# Comparing antibody Fv variants against a hexapeptide repeat transferase

The target was a Pseudomonadota protein of the transferase hexapeptide repeat family, annotated for phosphonate metabolism, and the sequence used may be a single domain of it. The site ran from a group of loops across a short strand and onto a helix, mixing exposed hydrophobic side chains with charged ones.

Target sequence: MALDSAFRERRCAKRVIIGHDVWIGHGAVIMPGVEIGHGAIIGANAVITKDVLPYTVVAGVPAKRLRMRFSDTVIQCLLEMAWWNWPLDKIYKALPDMQNLPIEVFIGKWKEHLK

Starting Fv: VH: EVQLVESGGGLVQPGGSLRLSCAASGFDFEDSSMNWVRQAPGKGLEWVGEIKSKLQGYTTHYAESVKGRFTISRDDSKNSLYLQMNSLKTEDTAVYYCARLDIEKTMRGVRPKGLDPWGQGTTVTVSS VL: DIVMTQTPLSLSVTPGQPASISCKSSQSLLGLKDKNLLNWVLQKPGQSPQRLIYEASNRDSGVPDRFSGSGSGTDFTLKISRVEAEDVGVYYCMQYGKLRTFGQGTKLEIK

The predicted pose of the binder on its target:
């Protein structure tokens, strides 16, 4: 998975902001000043000209929204859990469940209100 | 202006079928979850069902009283919501409203605000 | 299924006087971020329903500030500080946390 640091250097005047748990397909282009929400999926060779909301799948030139990864309730649960902010030992304990459980089961097992 | 306009109501015999339409304008219909709500004469409001947006897979849910008999569909190219009603019963007599689920979506979260707007309603009478 | 119960079912009020409508749910309506997933909806005579309040306490645009919603979890109240002739109609509470369920409605009349 690509990280946000390489994209910052493409445009000298404006930042690209990429959230956690984002997947970026090969050859995708993200325009300066765009924010990519947590959990977004960017299709291969997509050209991203506008912000991408959390857990949204986008593709194409210019990129269009194809689908949401999860129901609105699940998306809101994941954003509230913000597992990327948990202590590292908790993340490591939860990783097998993140990888192997259906998302609703994962949320039920690990749900926590952090704000 | 945001508008919802229902049509297709009328008189039908028990066991019959009827298809209602809801024309939407003034908002991004494709990105909206839509609901049907009905009101029998002199009675309160009763939720009938929902259909979610394209991005949510067009998933549908129905009240138990109509499950198996009613089908909600939509045509995003026409900004239109539909309710196919089959095997109609006298207790299905009601004014039928369409309503949008109002959801604020931002980088910070998803914030549902309930049903707004509502249409003006179309009347279905199921009678011998 | 979440059952919504309103009291009273009918209310007759002298113009200028306050009114209060209670709504109780069979399950907590607290959603994420402790937001109560409750609408108050008004149906004026001969009209379609219109949203007045969302999240139990937030007035919709254009709703006068004499309308206020309060409560949390399972117990909710709609108050009208000074009832006016235009407030006549049937008031419904509706939960939108698990599908949708309406209360029975409260008919508000002017004496």
């Amino acid at each position: 998975m690509a990280l946000d640091s390489a994209f910052r250097e493409r445009r000298c005047a404006k930042r690209v902001i990429i959230g956690h748990d984002v997947w970026i397909g090969h050859g995708a282009v993200i325009m300066p000043g765009v924010e990519i929400g947590h959990g977004a999926i960017i299709g291969a060779n997509a050209v991203i000209t506008k912000d991408v909301l959390p857990y949204t799948v986008v593709a194409g030139v210019p990129a269009k929204r194809l689908r949401m990864r999860f129901s609105d309730t699940v998306i809101q649960c994941l954003l509230e859990m913000a597992w990327w902010n948990w202590p590292l030992d908790k993340i490591y304990k939860a990783l097998p469940d993140m990888q192997n459980l259906p998302i609703e089961v994962f949320i039920g097992k690990w749900k926590e209100h952090l704000k | 202006e945001v508008q919802l306009v229902e049509s297709g109501g009328g008189l039908v015999q028990p066991g019959g079928s009827l298809r209602l339409s809801c024309a939407a304008s003034g908002f991004d219909f494709e990105d909206s979850s839509m609901n049907w709500v009905r009101q029998a004469p002199g009675k309160g409001l009763e939720w009938v069902g929902e259909i979610k947006s394209k991005l949510q897979g067009y998933t549908t849910h129905y009240a138990e009283s109509v499950k198996g008999r009613f089908t909600i569909s939509r045509d995003d190219s026409k900004n239109s919501l539909y309710l196919q009603m089959n095997s109609l019963k006298t207790e299905d007599t009601a004014v039928y409203y369409c309503a949008r689920l109002d959801i604020e979506k931002t980088m910070r979260g998803v914030r549902p605000k309930g049903l707004d707007p509502w249409g003006q309603g179309t009347t279905v009478t199921v009678s011998s | 299924d979440i059952v919504m119960t309103q009291t009273p079912l009918s209310l007759s009020v002298t113009p200028g006087q306050p009114a209060s409508i209670s709504c109780k749910s069979s399950q907590s309506l607290l959603g994420l971020k402790d937001k109560n997933l409750l609408n108050w909806v008004l149906q004026k005579p001969g009209q379609s329903p219109q949203r007045l309040i969302y999240e139990a306490s937030n007035r919709d645009s254009g709703v006068p500030d004499r309308f206020s919603g309060s409560g949390s979890g399972t117990d909710f109240t709609l108050k009208i500080s000074r009832v006016e002739a235009e407030d006549v109609g049937v008031y419904y509470c509706m939960q939108y946390g698990k599908l949708r369920t309406f209360g029975q409605g409260t008919k508000l009349e002017i004496k």

Numbering is sequential along each chain shown and follows no antibody scheme. However plausible they look, the structures and binding effects below were all computed, not measured.

## Round 1: Heavy-chain position 108

The first change was R to F at heavy-chain position 108, in CDR-H3, where the arginine only grazed target L79. Relative to the starting design, the variant was predicted to bind far worse, and it was dropped.

It could not be placed reliably on the target. The slight contact with L79 did not explain so large a loss, though the positive charge may have mattered near the site's acidic residues.

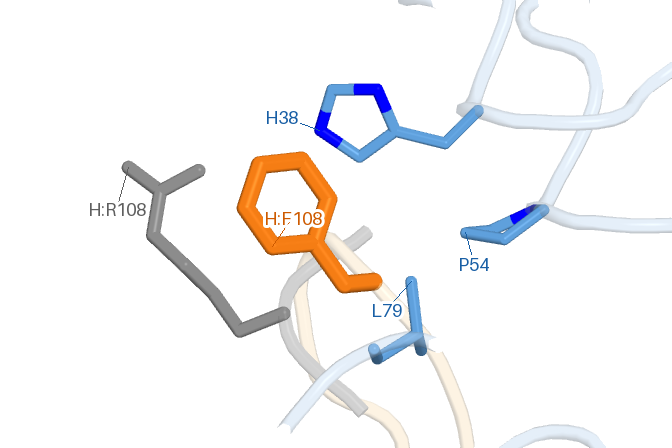
R to F at heavy-chain position 108, overlaid on the earlier pose, with the old side chain gray, the new one orange, and target H38, P54 and L79 blue. Dashes in these pictures mark polar contacts in a single prediction; only those that persist from model to model count as bonds in the text.

## Round 2: Heavy-chain position 106

Next came T to I at heavy-chain position 106, whose threonine brushed target L53 and P54. The bottom line was much poorer predicted binding, so the threonine stayed.

No dependable pose emerged. Isoleucine keeps the branching of threonine but adds bulk and lacks the hydroxyl, which might have disturbed the shape of CDR-H3.

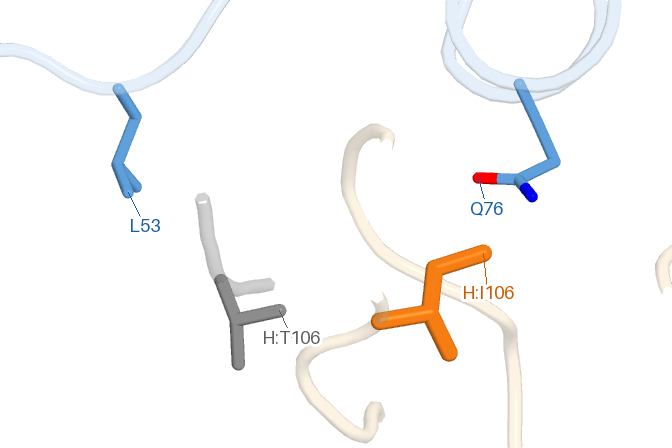
T to I at heavy-chain position 106, overlaid on the earlier pose beside target L53 and Q76.

## Round 3: Heavy-chain position 108

This round tried R to Y at heavy-chain position 108, again replacing the arginine that skimmed target L79. The variant was expected to bind much less tightly than the running best and was set aside.

Its placement was uncertain. With both aromatics faring badly, I would infer that this position favored charge or flexibility, neither of which a ring hydroxyl restores.

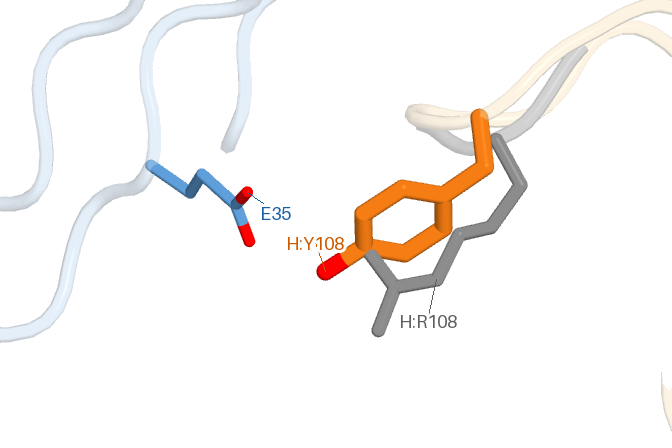
R to Y at heavy-chain position 108, shown with target E35.

## Round 4: Heavy-chain position 55

The change was L to R at heavy-chain position 55, in CDR-H2. The leucine lay along target strand residues R65, L66, R67 and M68, with a backbone-to-backbone hydrogen bond to M68. The variant showed sharply reduced binding in the prediction, and leucine was kept.

There was no trustworthy pose to inspect. Arginine would plausibly have given up compact hydrophobic packing while bringing positive charge close to target R65 and R67.

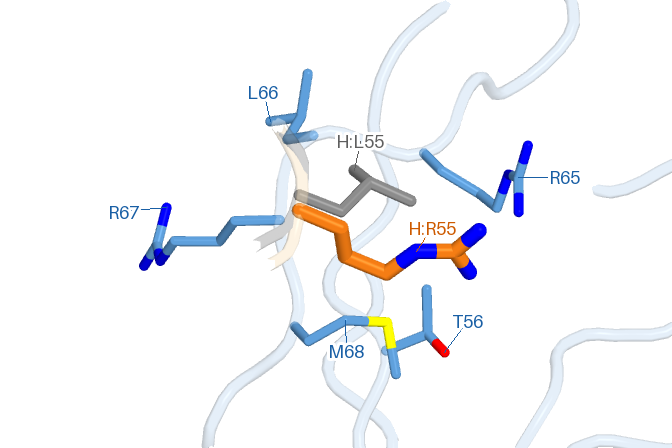
L to R at heavy-chain position 55, overlaid on the earlier pose with target T56 and R65 through M68.

## Round 5: Heavy-chain positions 103, 105 and 110

Three heavy-chain changes came together: I to K at position 103, K to R at position 105 and V to S at position 110. I103 lightly touched target D72, and K105 grazed L53 and D72. V110 rested against target D72 and hydrogen-bonded through its backbone to Q76. Predicted affinity fell steeply, leaving the starting design as the running best.

The new contacts could not be assigned. Making two hydrophobic positions polar may have cost packing, but no single change could be blamed.

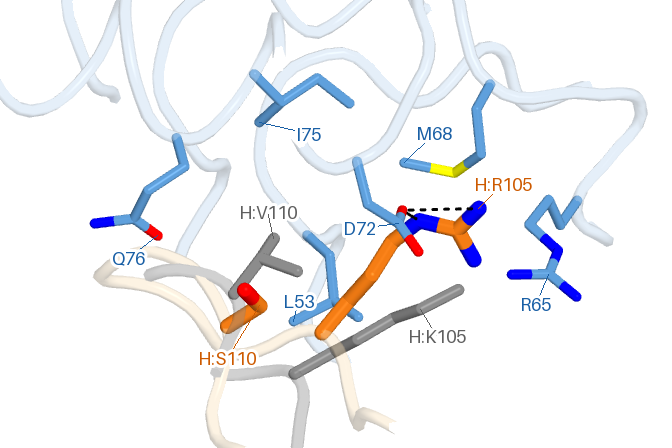
K to R at heavy-chain position 105 and V to S at position 110, with target L53, M68, D72, I75 and Q76.

## Round 6: Heavy-chain position 105

Here the change was K to Y at heavy-chain position 105, where lysine had only glancing contact with target L53 and D72. Relative to the running best, the variant was predicted to bind better, and it was carried forward.

The tyrosine packed against target L53, M68 and D72 and hydrogen-bonded to D72. Elsewhere, heavy-chain V110 gained packing with target I75, while heavy-chain L55 lost its packing with M68. Tyrosine probably suited this mixed patch because its ring can cover hydrophobic side chains while its hydroxyl can pair with a carboxylate.

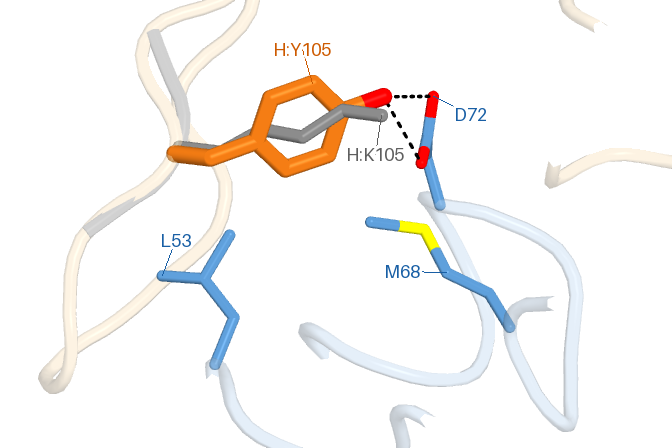
K to Y at heavy-chain position 105, with target L53, M68 and D72.

## Round 7: Heavy-chain positions 55 and 105, light-chain position 33

This variant combined L to G at heavy-chain position 55, Y to I at heavy-chain position 105 and K to G at light-chain position 33. The leucine lined the target strand, the tyrosine covered target L53, M68 and D72, and the lysine packed and hydrogen-bonded with target E80. The upshot was far poorer predicted binding, and none of the changes was kept.

No convincing pose was found. Glycine removes side-chain packing and loosens loops, a reasonable suspect here, although the effects were not separable.

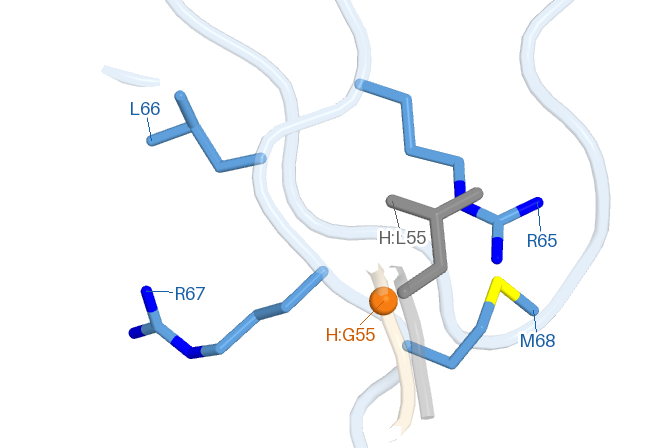
L to G at heavy-chain position 55, with target R65 through M68.

## Round 8: Heavy-chain position 103

The lone change was I to V at heavy-chain position 103, which just reached target D72. This variant was modelled as binding less tightly than the running best, so it was not adopted.

Valine touched D72 just as faintly, and light-chain L32 lost its packing against target Q76. The local contacts offered no clear explanation.

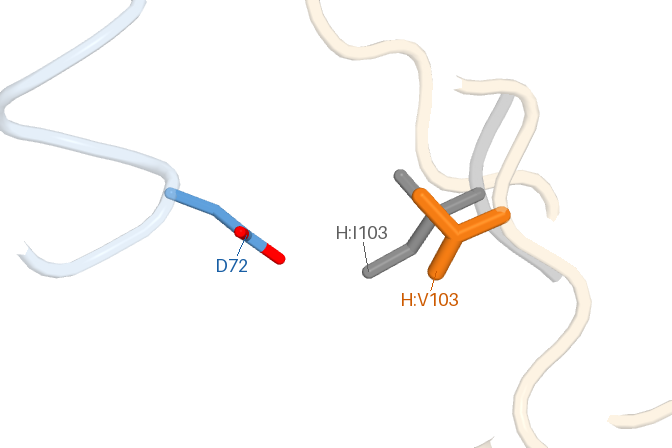
I to V at heavy-chain position 103, with target D72.

## Round 9: Heavy-chain positions 55 and 105, light-chain position 32

The changes were L to N at heavy-chain position 55, Y to V at heavy-chain position 105 and L to N at light-chain position 32. On the target, the old residues respectively contacted the strand, the L53/M68/D72 patch, and helix residues Q76, C77 and E80. The variant showed greatly reduced computed binding and was discarded.

Its binding mode remained unresolved. Asparagine is near leucine in size but polar, and valine lacks tyrosine's reach, so packing may have suffered at all three patches.

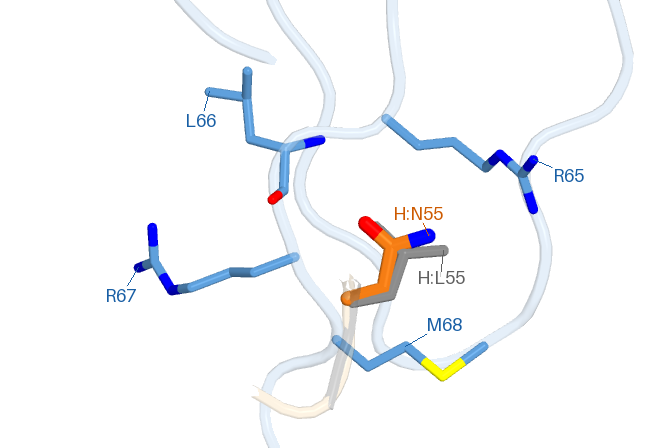
L to N at heavy-chain position 55, overlaid on the earlier pose with target R65 through M68.

## Round 10: Heavy-chain positions 56, 102 and 105

The heavy chain received Q to F at position 56, D to N at position 102 and Y to H at position 105. Q56 packed against target S71 and hydrogen-bonded to D72 and the F70 backbone. D102 had no lasting target contact, and Y105 sat on target L53, M68 and D72. Predicted affinity decreased against the running best, which stayed in place.

Phenylalanine packed against target M68, S71 and D72 without glutamine's hydrogen bonds. Asparagine made no steady contact, and histidine only skimmed L53 and D72. Lost hydrogen bonds and thinner packing at position 105 could both have contributed.

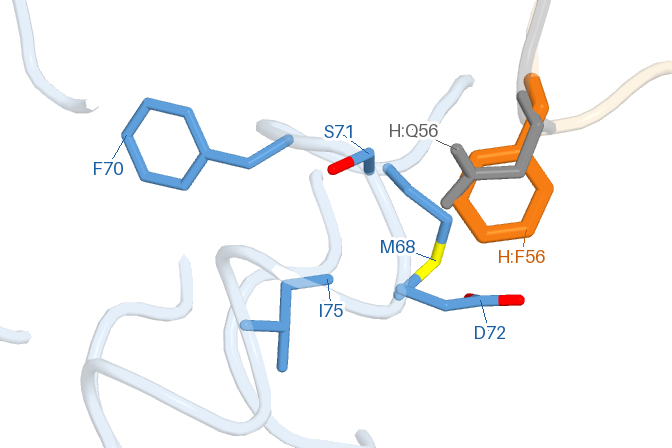
Q to F at heavy-chain position 56, with target M68, F70, S71, D72 and I75.

## Round 11: Heavy-chain position 110

This round tested V to I at heavy-chain position 110. Valine leaned on target D72 and I75, with a backbone hydrogen bond to Q76. Relative to the running best, predicted binding was about the same, and valine was retained.

Isoleucine made the same contacts, suggesting that there was room for an extra carbon but little to gain from it.

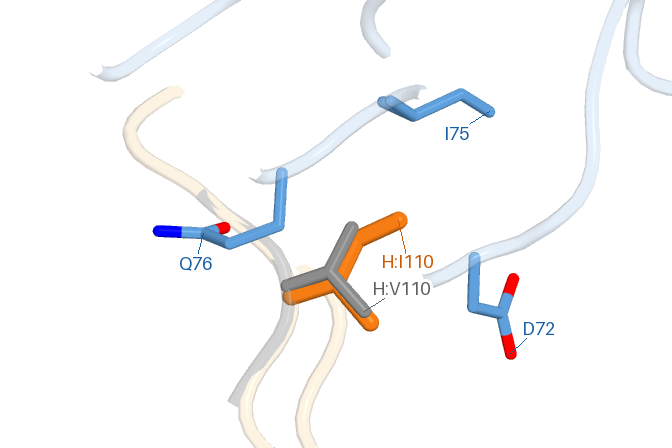
V to I at heavy-chain position 110, with target D72, I75 and Q76.

## Round 12: Light-chain position 31

The change was G to L at light-chain position 31, in CDR-L1, where glycine made no consistent target contact. The bottom line was improved predicted binding, and this became the running best.

Leucine settled against target T73, Q76 and C77, probably helping by covering more of the helix face. In the heavy chain, I103 gained packing with target D72, V110 gained it with Q76, and R108 formed a salt bridge to E35. In exchange, target D72 lost its hydrogen bond with heavy-chain Q56 and its packing with heavy-chain Y105, and light-chain L32 stopped packing against Q76.

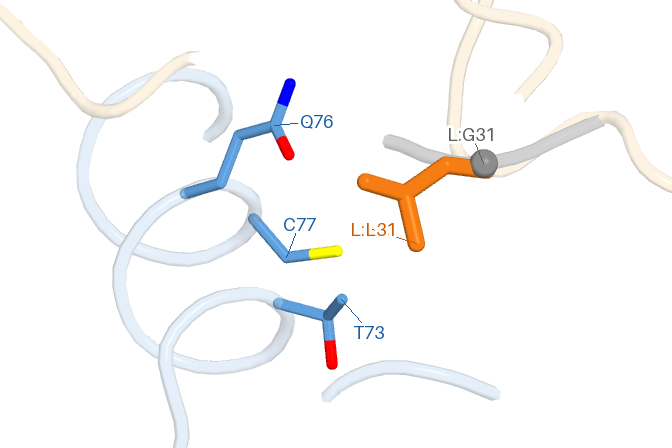
G to L at light-chain position 31, with the earlier binder overlaid on the variant's pose beside target T73, Q76 and C77.

## Round 13: Heavy-chain position 56, light-chain positions 31 and 35

This variant carried Q to F at heavy-chain position 56, L to D at light-chain position 31 and K to F at light-chain position 35. On the target, the glutamine hydrogen-bonded to the F70 backbone, the leucine covered T73, Q76 and C77, and the lysine brushed Q76 and E80. It was expected to bind far less tightly than the running best and went no further.

Heavy-chain F56 packed against target M68, F70, S71 and D72, but neither new light-chain residue held a contact. Heavy-chain M107 gained packing with target D51, while heavy-chain R108 lost its salt bridge. Losing the leucine's cover of the helix was a likely contributor, though it was not isolated here.

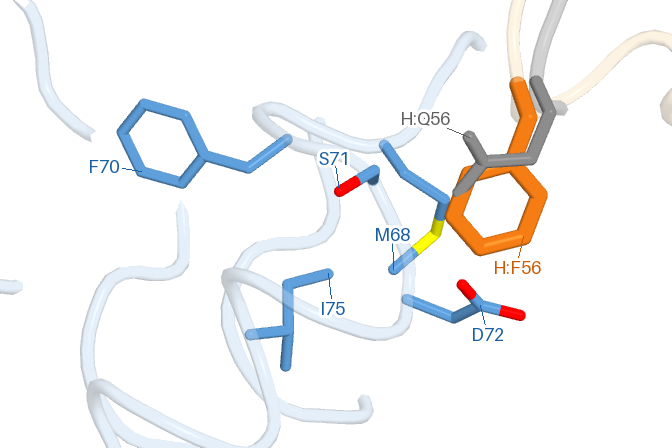
Q to F at heavy-chain position 56, beside target M68, F70, S71, D72 and I75.

## Round 14: Heavy-chain positions 103 and 105, light-chain position 32

The changes were I to V at heavy-chain position 103, Y to K at heavy-chain position 105 and L to I at light-chain position 32. The isoleucine packed against target D72, and the leucine against C77, E80 and K111. The tyrosine by now rested on target M68 and I75 and hydrogen-bonded to the P54 backbone. The variant showed improved modelled binding and became the running best.

Valine kept the D72 packing, lysine only grazed L53 and D72, and light-chain I32 added target M81 to the leucine's contacts. Light-chain L31 gained a backbone hydrogen bond to target K111, and heavy-chain Q56 and M107 picked up target M68 and I36, respectively. Heavy-chain R108 lost its salt bridge, and heavy-chain V110 its packing with Q76.

A closer fit of CDR-L1 may have outweighed those losses, but the credit belonged to the combination. Both V103 and K105 had fared worse than their alternatives in earlier single comparisons.

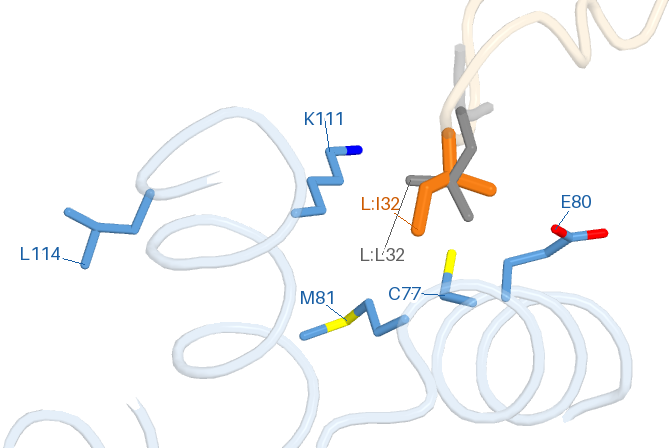
L to I at light-chain position 32, with target C77, E80, M81, K111 and L114.

## What the predictions favored

The round 14 variant was the best overall, with far better predicted binding than the start and a confidently modelled interface. It differed from the start by I to V at heavy-chain position 103, G to L at light-chain position 31 and L to I at light-chain position 32.

Final Fv: VH: EVQLVESGGGLVQPGGSLRLSCAASGFDFEDSSMNWVRQAPGKGLEWVGEIKSKLQGYTTHYAESVKGRFTISRDDSKNSLYLQMNSLKTEDTAVYYCARLDVEKTMRGVRPKGLDPWGQGTTVTVSS VL: DIVMTQTPLSLSVTPGQPASISCKSSQSLLLIKDKNLLNWVLQKPGQSPQRLIYEASNRDSGVPDRFSGSGSGTDFTLKISRVEAEDVGVYYCMQYGKLRTFGQGTKLEIK

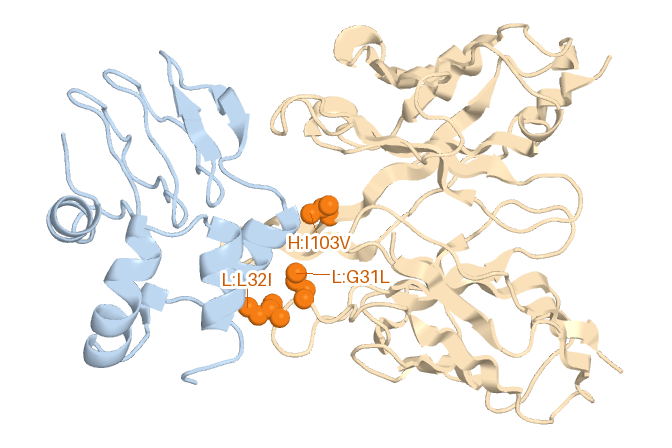
The whole final complex, with the target pale blue, the binder pale orange and the side chains that differ from the start as orange spheres.

On the target helix, the predictions favored aliphatic side chains: leucine at light-chain position 31, isoleucine or leucine at light-chain position 32, and valine or isoleucine at heavy-chain position 110. Heavy-chain L55 carried the strand contact, and heavy-chain M107 covered the target loops around I36 and L53. Polar partners completed the interface, with salt bridges from heavy-chain D31 to target R65 and from light-chain K33 to target E80, plus a hydrogen bond from heavy-chain Q56 to the target F70 backbone.

Heavy-chain positions 103 and 105 were best judged in combination with other changes. The predictions argued against aromatics at heavy-chain position 108 and isoleucine at heavy-chain position 106, even though the original residues hardly touched the target. They also disfavored arginine at heavy-chain position 55, and combinations that stripped the aliphatic anchors down to glycine or small polar residues.